# Designing a nanobody against a bacterial antirepressor domain protein

The target is a bacterial antirepressor protein C-terminal domain-containing protein, and the sequence here may be just one domain of it. The site spans several strands, a helical patch and nearby loops.

Target sequence: MSAERPAVTLNDEGATVDVATLAEGLEIGAADVEALMRQGRLTSKFEKGVGSDAGRCRLTFWLDGKRFRIVVDGRGNVLKKLRTDYGSLGRR

Starting nanobody: EVQLVESGGGLVQAGGSLRLSCAASGSSVRIDSAGWYRQAPGKQRVVVASITRDGSTKYSNSVKGRFTISRDNAKNTVYLQMNSLKPEDTAVYYCWLLLVNGDLYWGQGTQVTVSS

Here is the predicted structure of the unmutated complex.
Amino acid sequence: MSAERPAVTLNDEGATVDVATLAEGLEIGAADVEALMRQGRLTSKFEKGVGSDAGRCRLTFWLDGKRFRIVVDGRGNVLKKLRTDYGSLGRR
Amino acid sequence: EVQLVESGGGLVQAGGSLRLSCAASGSSVRIDSAGWYRQAPGKQRVVVASITRDGSTKYSNSVKGRFTISRDNAKNTVYLQMNSLKPEDTAVYYCWLLLVNGDLYWGQGTQVTVSS
């Protein structure tokens, strides 16, 4: 993977993430991402900010008891990345 | 540059049908695999269906026989045909597209509401 490829790209209806970046954040192999998505073990959500958060977007990925979250500005620049191990009780 | 385009949701009576679509528009980069998951209010996200590059499909037990996932590679689009809809199918449906260049697209979701 080239270091020059953007990790996140935004458009009007959704977002992309570089799979290698996602895999690193979740501490898995990039080759495992498809299977985990298909099994329902890896899920994702894209959220646009409103009010005071307008112009920001939040990308959240869940894998088993882990959550990896990326916050970006309106141009896709990463503002924050956070991985949290939460187990079944912290999934909310 | 590539855009995810979702369409096809809405309000339908029980027993009715809807077709969702999910496309990677404006790009020469092809879809490798794709799928849908859904989330009802207050519930966890669950897998609905997926399709691989070779056309292999997978469905959750709750939708088998009623939903069909398919792909049209010429249009770079994946479809979810939802027949015999039930109120229990009411949810936001989220498409994901894994592209051959290593990008994973997903959207904001499409509301499907099935009234009795």

Numbering runs sequentially along each chain, without an antibody scheme. All structures and outcomes here are computed predictions, with no experimental confirmation.

The nanobody's third binding loop, CDR3, and the framework after it make backbone hydrogen bonds with target Glu13, Ala15, Val17 and Val19. Nearby, its loops meet a target helix carrying Glu34, Met37 and Arg38. Each candidate adds mutations to the best nanobody so far, called the parent.

1. S56E, D103E and L104V modify the starting design. Binder Ser56 grazes target Arg38, Asp103 forms a salt bridge with target Arg5 but sits near Asp18, and Leu104 rests against target Val17 and Met37. Predicted binding after these mutations is improved. Glu103 trades the salt bridge for a hydrogen bond to target Thr16, Val104 keeps the backbone bond to Val17 while touching Val19 and Met37, and Glu56 stays peripheral. Less repulsion from Asp18 may help, though no mutation is tested alone. This becomes the parent.

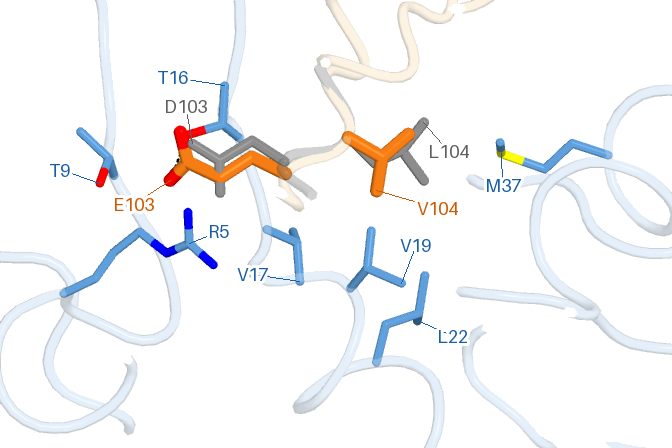
L104V and D103E near target Arg5, Thr16, Val17 and Met37, with old side chains gray, new ones orange and target residues blue. These views use one predicted model apiece and draw its polar contacts as dashes; the text follows the consensus of the predictions, so the two can differ.

2. K58S, W96V and L99T replace binder Trp96, which lies against target Met37 and Arg38, and two residues at the interface's fringe. They render the binder far less potent in the prediction. No reliable binding geometry emerges, plausibly because valine cannot cover the helix as tryptophan's broad ring does.

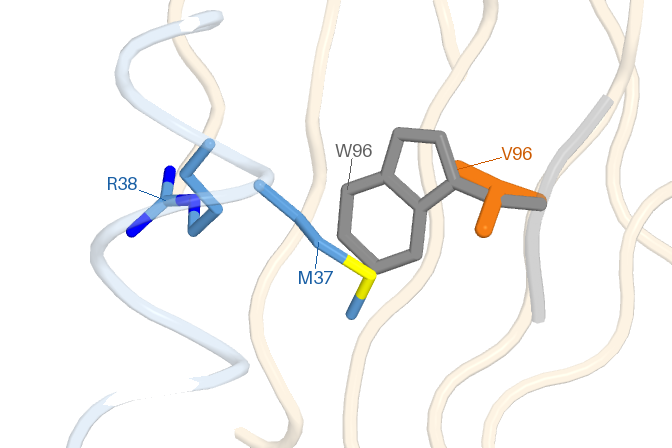
W96V laid onto the parent's pose beside target Met37 and Arg38.

3. S33T, S50H and V104I alter two serines that hydrogen-bond to target Glu34 and Arg38, respectively, and the valine touching Val19 and Met37. My read is a large loss in predicted affinity. The nanobody cannot be placed with confidence. All three side chains grow, so crowding is a possible cause.

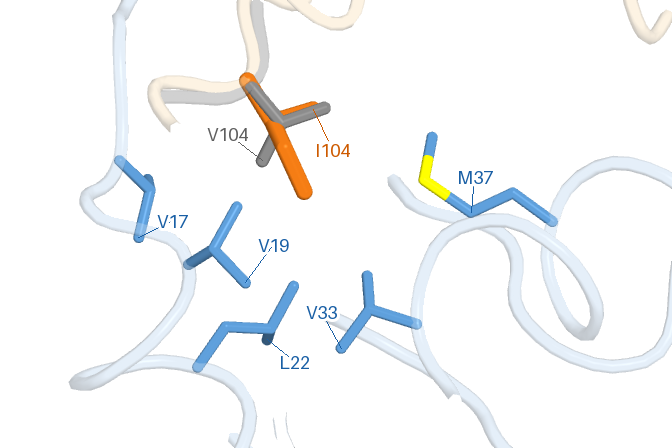
V104I among target Val17, Val19, Leu22 and Met37.

4. T57Y, E103T and V104Y change a threonine skimming target Arg38, the glutamate bonded to target Thr16 and the valine beside target Met37. The modelled interaction loses much of its strength against the parent. Its geometry is uncertain, but tyrosine may be too bulky where the two backbones pair.

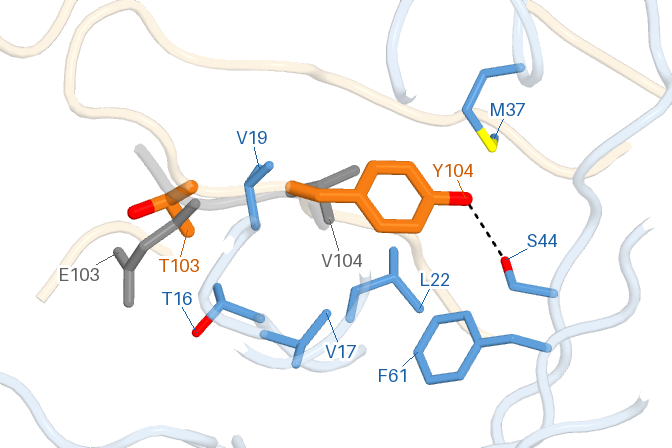
V104Y and E103T with target Thr16, Val17, Met37 and Phe61.

5. N101G, V104Y and Y105L all fall in CDR3. Binder Asn101 bonds through its backbone to target Arg5, Val104 touches target Val19 and Met37, and Tyr105 lies along target Gly14 to Thr16 while bonding to Glu13. With these mutations, the predicted interaction is badly undermined. Tyr104 reaches target Leu22, Ser44 and Phe61, but Gly101 loses steady contact and Leu105 retains only Thr16. The losses on either side may outweigh the deeper reach.

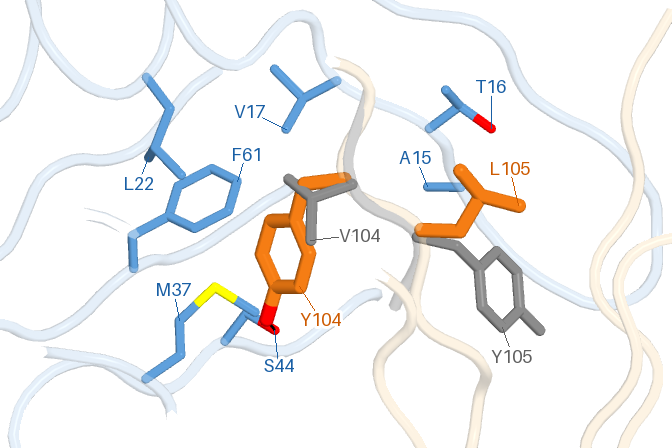
V104Y and Y105L near target Thr16, Leu22, Ser44 and Phe61.

6. T57I, L98I and Y105E affect a glancing contact with target Arg38, the leucine against target Glu34 and the tyrosine along the target strand. Computed binding is sharply reduced. With no dependable pose, one guess is that glutamate poorly replaces a ring near acidic target Glu13.

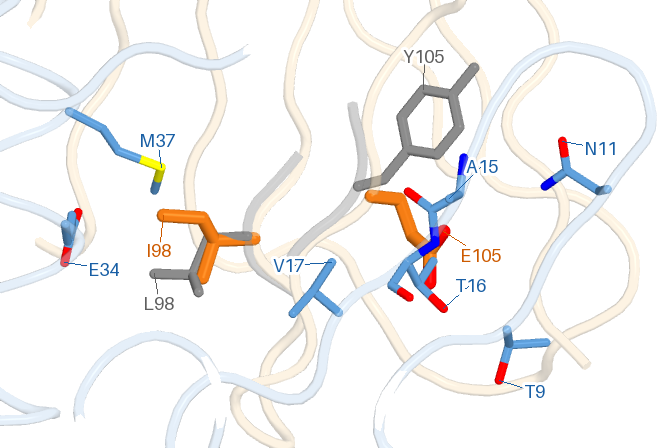
Y105E and L98I overlaid on the parent's pose, with target Ala15, Thr16 and Glu34.

7. K58W, N101W and G102H put rings in place of a lysine brushing target Arg38 and Gln39 and two residues whose backbones bond to target Arg5 and Val19. They are expected to make the binder much less potent. The complex is unresolved. Glycine permits unusual backbone angles, which the loop may need to reach Val19.

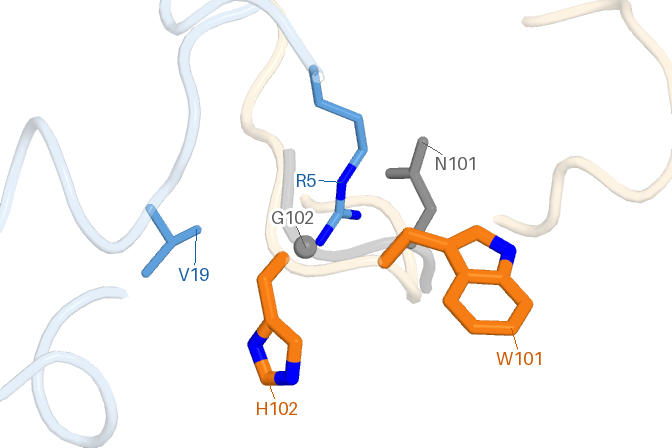
G102H and N101W beside target Arg5 and Val19.

8. L99Q, G102D and Y105R replace a leucine just reaching target Thr16, the glycine paired with target Val19 and the tyrosine bonded to target Glu13. I read the prediction as a steep drop in affinity. No trustworthy contacts emerge, though losing both glycine's flexibility and tyrosine's flat surface could disturb the pairing.

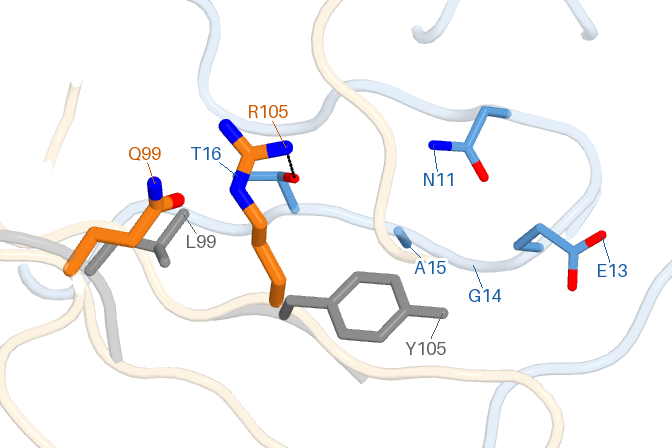
Y105R and L99Q along target Glu13 to Thr16.

9. T52N, L98P and Y105F change the residues resting on target Arg38, Glu34 and the Gly14 to Thr16 stretch, respectively. This variant's predicted interaction is far weaker than the parent's, with no settled arrangement. Proline may distort CDR3, and phenylalanine lacks the hydroxyl that could bond to target Glu13.

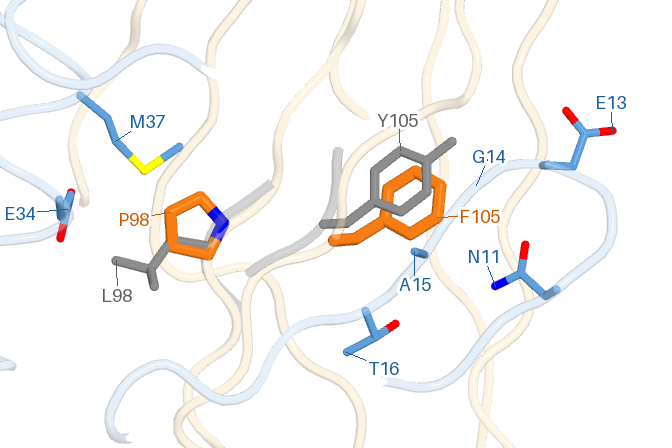
Y105F and L98P with target Glu13, Thr16 and Glu34.

10. L98Y, L99F and G102P alter the leucine against target Glu34, its neighbor grazing Thr16 and the glycine bonded to Val19. The modelled interaction is severely undermined. Placement is again unreliable, but proline is rigid and has no backbone NH, making it a likely obstacle to pairing.

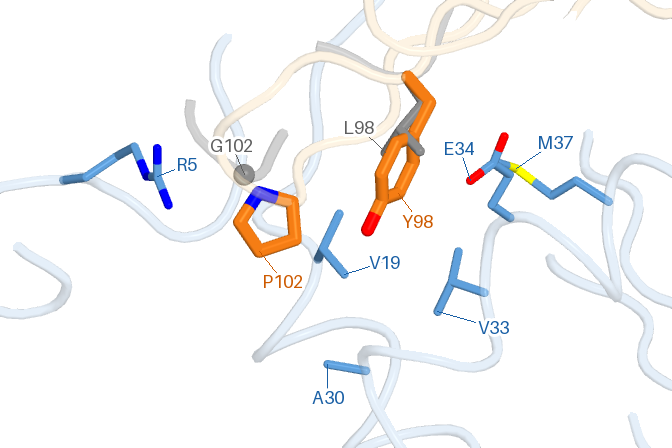
L98Y and G102P laid onto the parent's pose near target Val19, Glu34 and Met37.

11. N101D, E103F and V104L replace the asparagine bonded to target Arg5, the glutamate touching Arg5 and Thr16, and the valine against Val19 and Met37. Predicted binding is improved. Binder Asp101 forms a salt bridge with target Arg5, while Phe103 spreads across target Arg5, Ala7, Thr16, Val17 and Asp18. The restored Leu104 keeps the backbone bond and the Met37 contact. Moving the acid to 101 plausibly satisfies Arg5 while freeing 103 to cover the strand. All three mutations pass into the new parent.

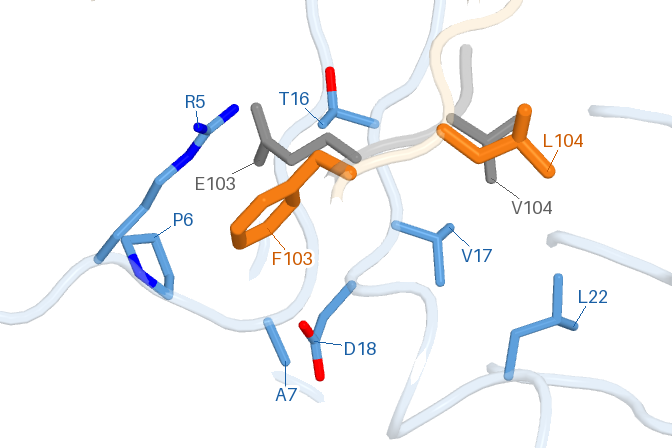
E103F and V104L with target Arg5, Ala7, Thr16, Val17 and Asp18.

12. S50T, F103E and Y105W change the serine bonded to target Arg38, the newly added phenylalanine and the tyrosine that now bonds to target Arg5 and touches Thr16. They render the binder far less potent in the model. Thr50 preserves the serine's contacts, but Glu103 touches only Arg5 and Trp105 only Thr16. Reduced coverage of the strand and the missing hydrogen bond are likely costs.

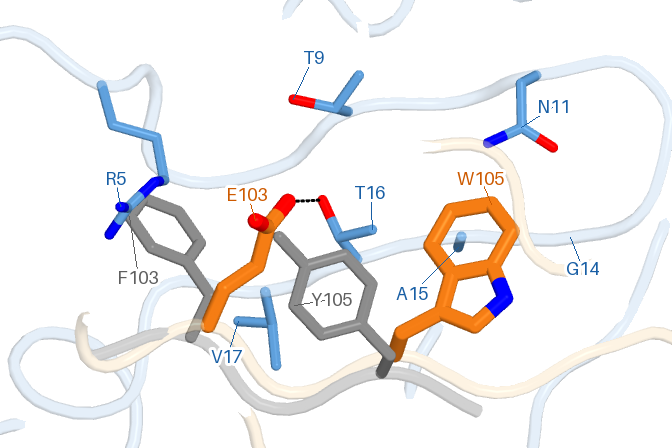
F103E and Y105W near target Arg5, Thr16 and Val17.

13. T52L, F103V and Y105L replace the threonine against target Arg38 and both rings contacting target Arg5 and Thr16. My read is a major loss of computed affinity. Binder Leu52 adds contact with target Glu34, but Val103 reaches only Arg5 and Leu105 cannot keep the hydrogen bond. Hydrophobicity alone seems a poor substitute for the rings.

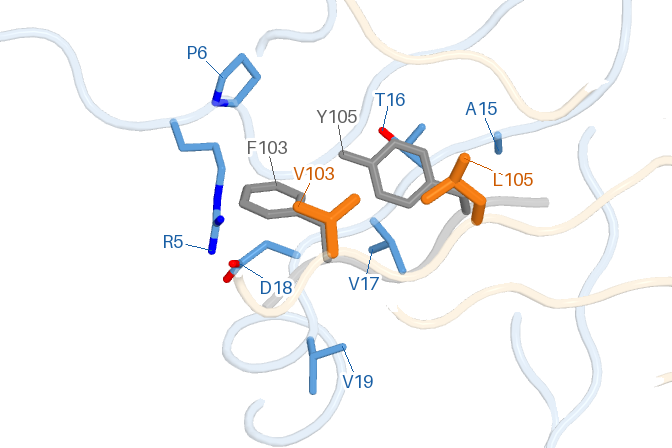
F103V and Y105L beside target Arg5, Thr16 and Asp18.

14. L98V, F103H and L104T alter the residues against target Glu34, the patch around Ala7, and Met37, respectively. The predicted interaction falls far below the parent's in strength. There is no convincing pose, though the more polar histidine and threonine may suit these packing positions poorly.

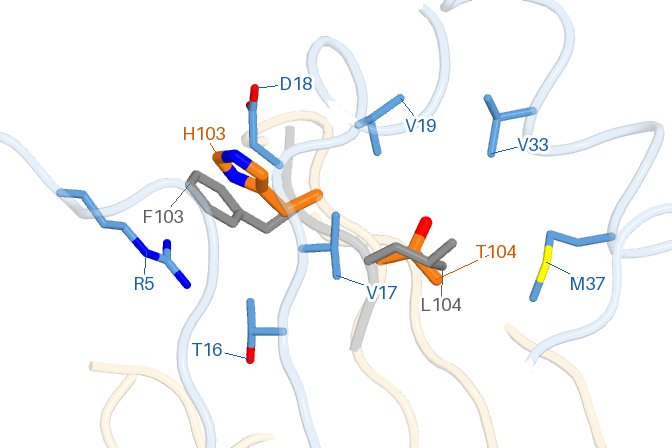
F103H and L104T overlaid on the parent's pose, with target Arg5, Val17 and Met37.

15. S28G, K58L and F103D change a serine with no stable contact, a lysine now lying against positively charged target Arg38, and the phenylalanine covering the strand. The computed interaction is heavily undermined. Binder Asp103 forms a salt bridge with target Arg5, but Asp101 loses its own, and the new acid sits near target Asp18. Those costs and the lost ring probably exceed any relief from neutral Leu58.

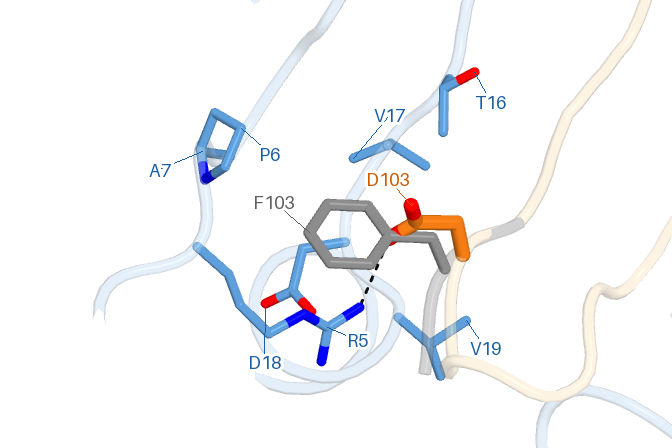
F103D near target Arg5, Thr16 and Asp18.

16. D32N, S50R and F103Y replace an acid near target Glu34, the serine bonded to target Arg38 and the phenylalanine reaching target Ala7. Expected binding is greatly reduced. No clear binding mode appears. Binder Arg50 may repel target Arg38, although the other mutations could contribute.

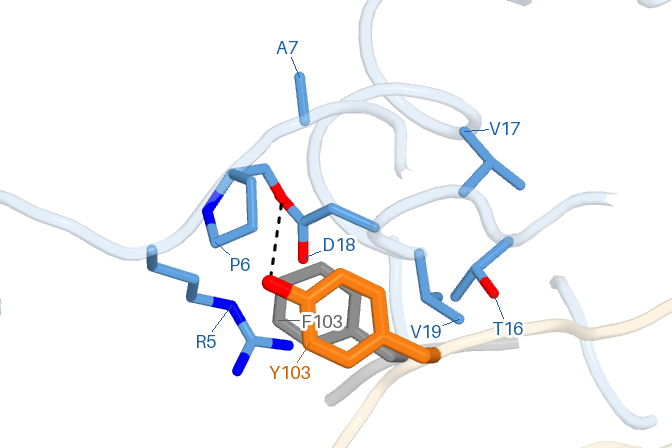
F103Y with target Arg5, Pro6, Ala7 and Asp18.

17. S33R, L98I and F103Y combine the same ring change with mutations at two residues touching target Glu34. They leave the binder predicted to be far less potent, and its position is uncertain. Arginine could in principle pair with Glu34, but may be too long for a spot where serine already reaches it.

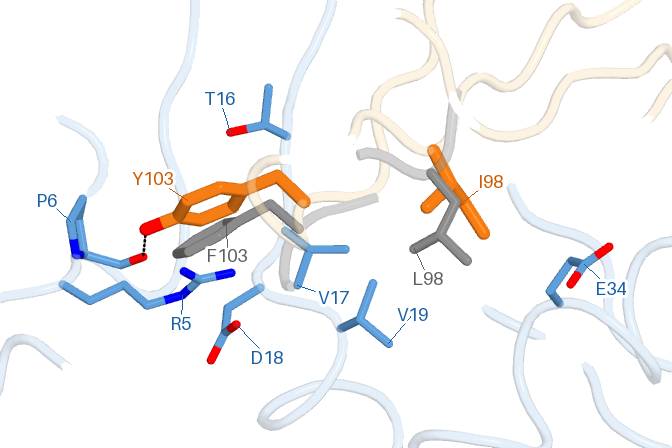
F103Y and L98I near target Arg5, Asp18 and Glu34.

18. T52E, E56D and Y105H change the threonine against target Arg38, the glutamate grazing it and the tyrosine bonded to target Arg5. I read this as a large loss in modelled affinity. Both new acids form salt bridges with Arg38, and His105 bonds to target Thr16. However, Glu52 sits near target Glu34, the tyrosine's bond disappears and binder Phe103 leaves target Ala7, which together may outweigh the gains.

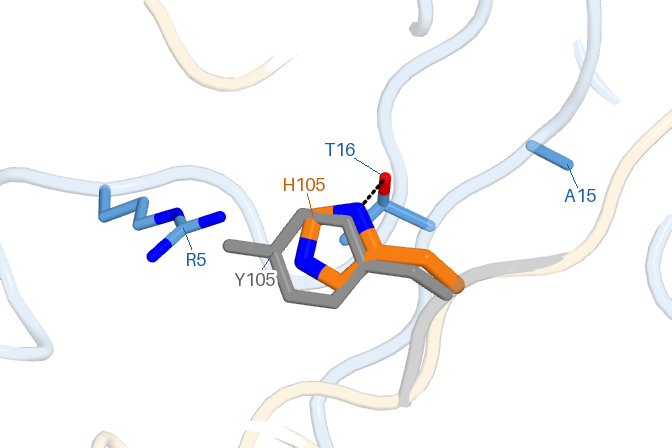
Y105H beside target Arg5, Ala15 and Thr16.

19. S50D, L98R and F103Y replace the residues meeting target Arg38, Glu34 and the patch around Ala7. The predicted interaction loses a great deal of strength against the parent. Binder Asp50 and Arg98 form salt bridges with target Arg38 and Glu34, while Tyr103 bonds to the target's Pro6 backbone and leaves Ala7 and Thr16. These contacts do not readily explain so large a drop, though stripping water from charges can be costly.

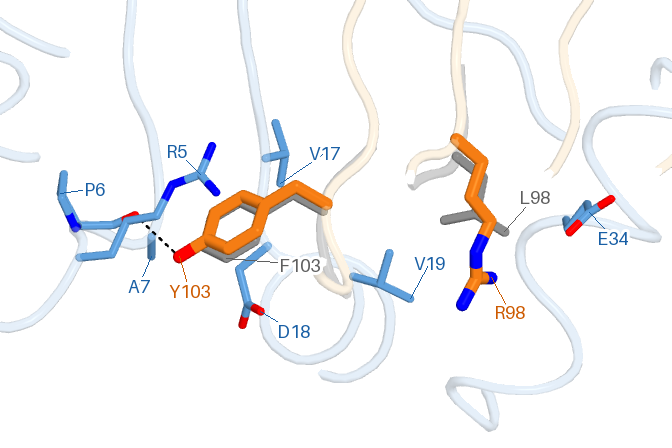
F103Y and L98R with target Arg5, Pro6 and Glu34.

Candidate 11 is the best design overall. It carries S56E, N101D and D103F relative to the start, with position 104 back at leucine. Its predicted binding is far better than the starting nanobody's, and confidence in its modelled interface is moderate.

Final sequence: EVQLVESGGGLVQAGGSLRLSCAASGSSVRIDSAGWYRQAPGKQRVVVASITRDGETKYSNSVKGRFTISRDNAKNTVYLQMNSLKPEDTAVYYCWLLLVDGFLYWGQGTQVTVSS

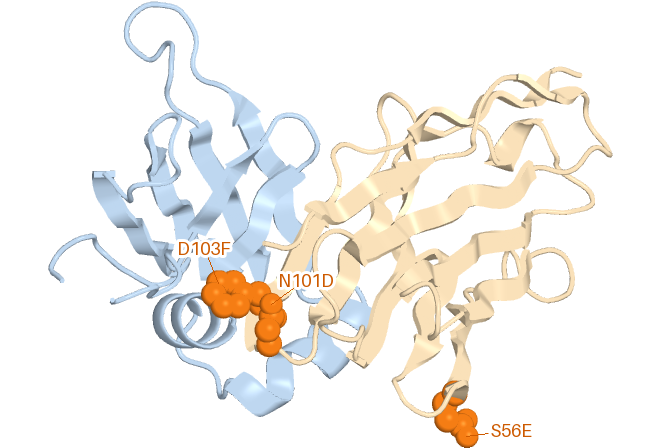
The final complex, with the target pale blue, the binder pale orange and side chains that differ from the start as orange spheres.

The predictions favor a binder that pairs its backbone with the target strand through Gly102, Leu104, Trp106 and Gln108. Along this stretch, they favor an acid at 101 for target Arg5, glycine at 102, phenylalanine at 103 for broad coverage, leucine or valine at 104 against target Met37, and tyrosine at 105. Binder Trp106, never mutated, nestles among target Val17, Met37, Phe46 and Phe61.

At the target helix, the favored binder keeps small hydroxyl-bearing side chains, with Ser33 facing target Glu34 and Ser50 and Thr52 facing target Arg38. Binder Trp96 and Leu98 supply the hydrophobic packing.

The predictions argue against replacing binder Leu98, Gly102 or Tyr105, putting tyrosine at 103 or 104, or trading the existing helix contacts for extra salt bridges. Because every candidate changes three residues together, these preferences are inferred from combinations and leave each mutation's individual effect open.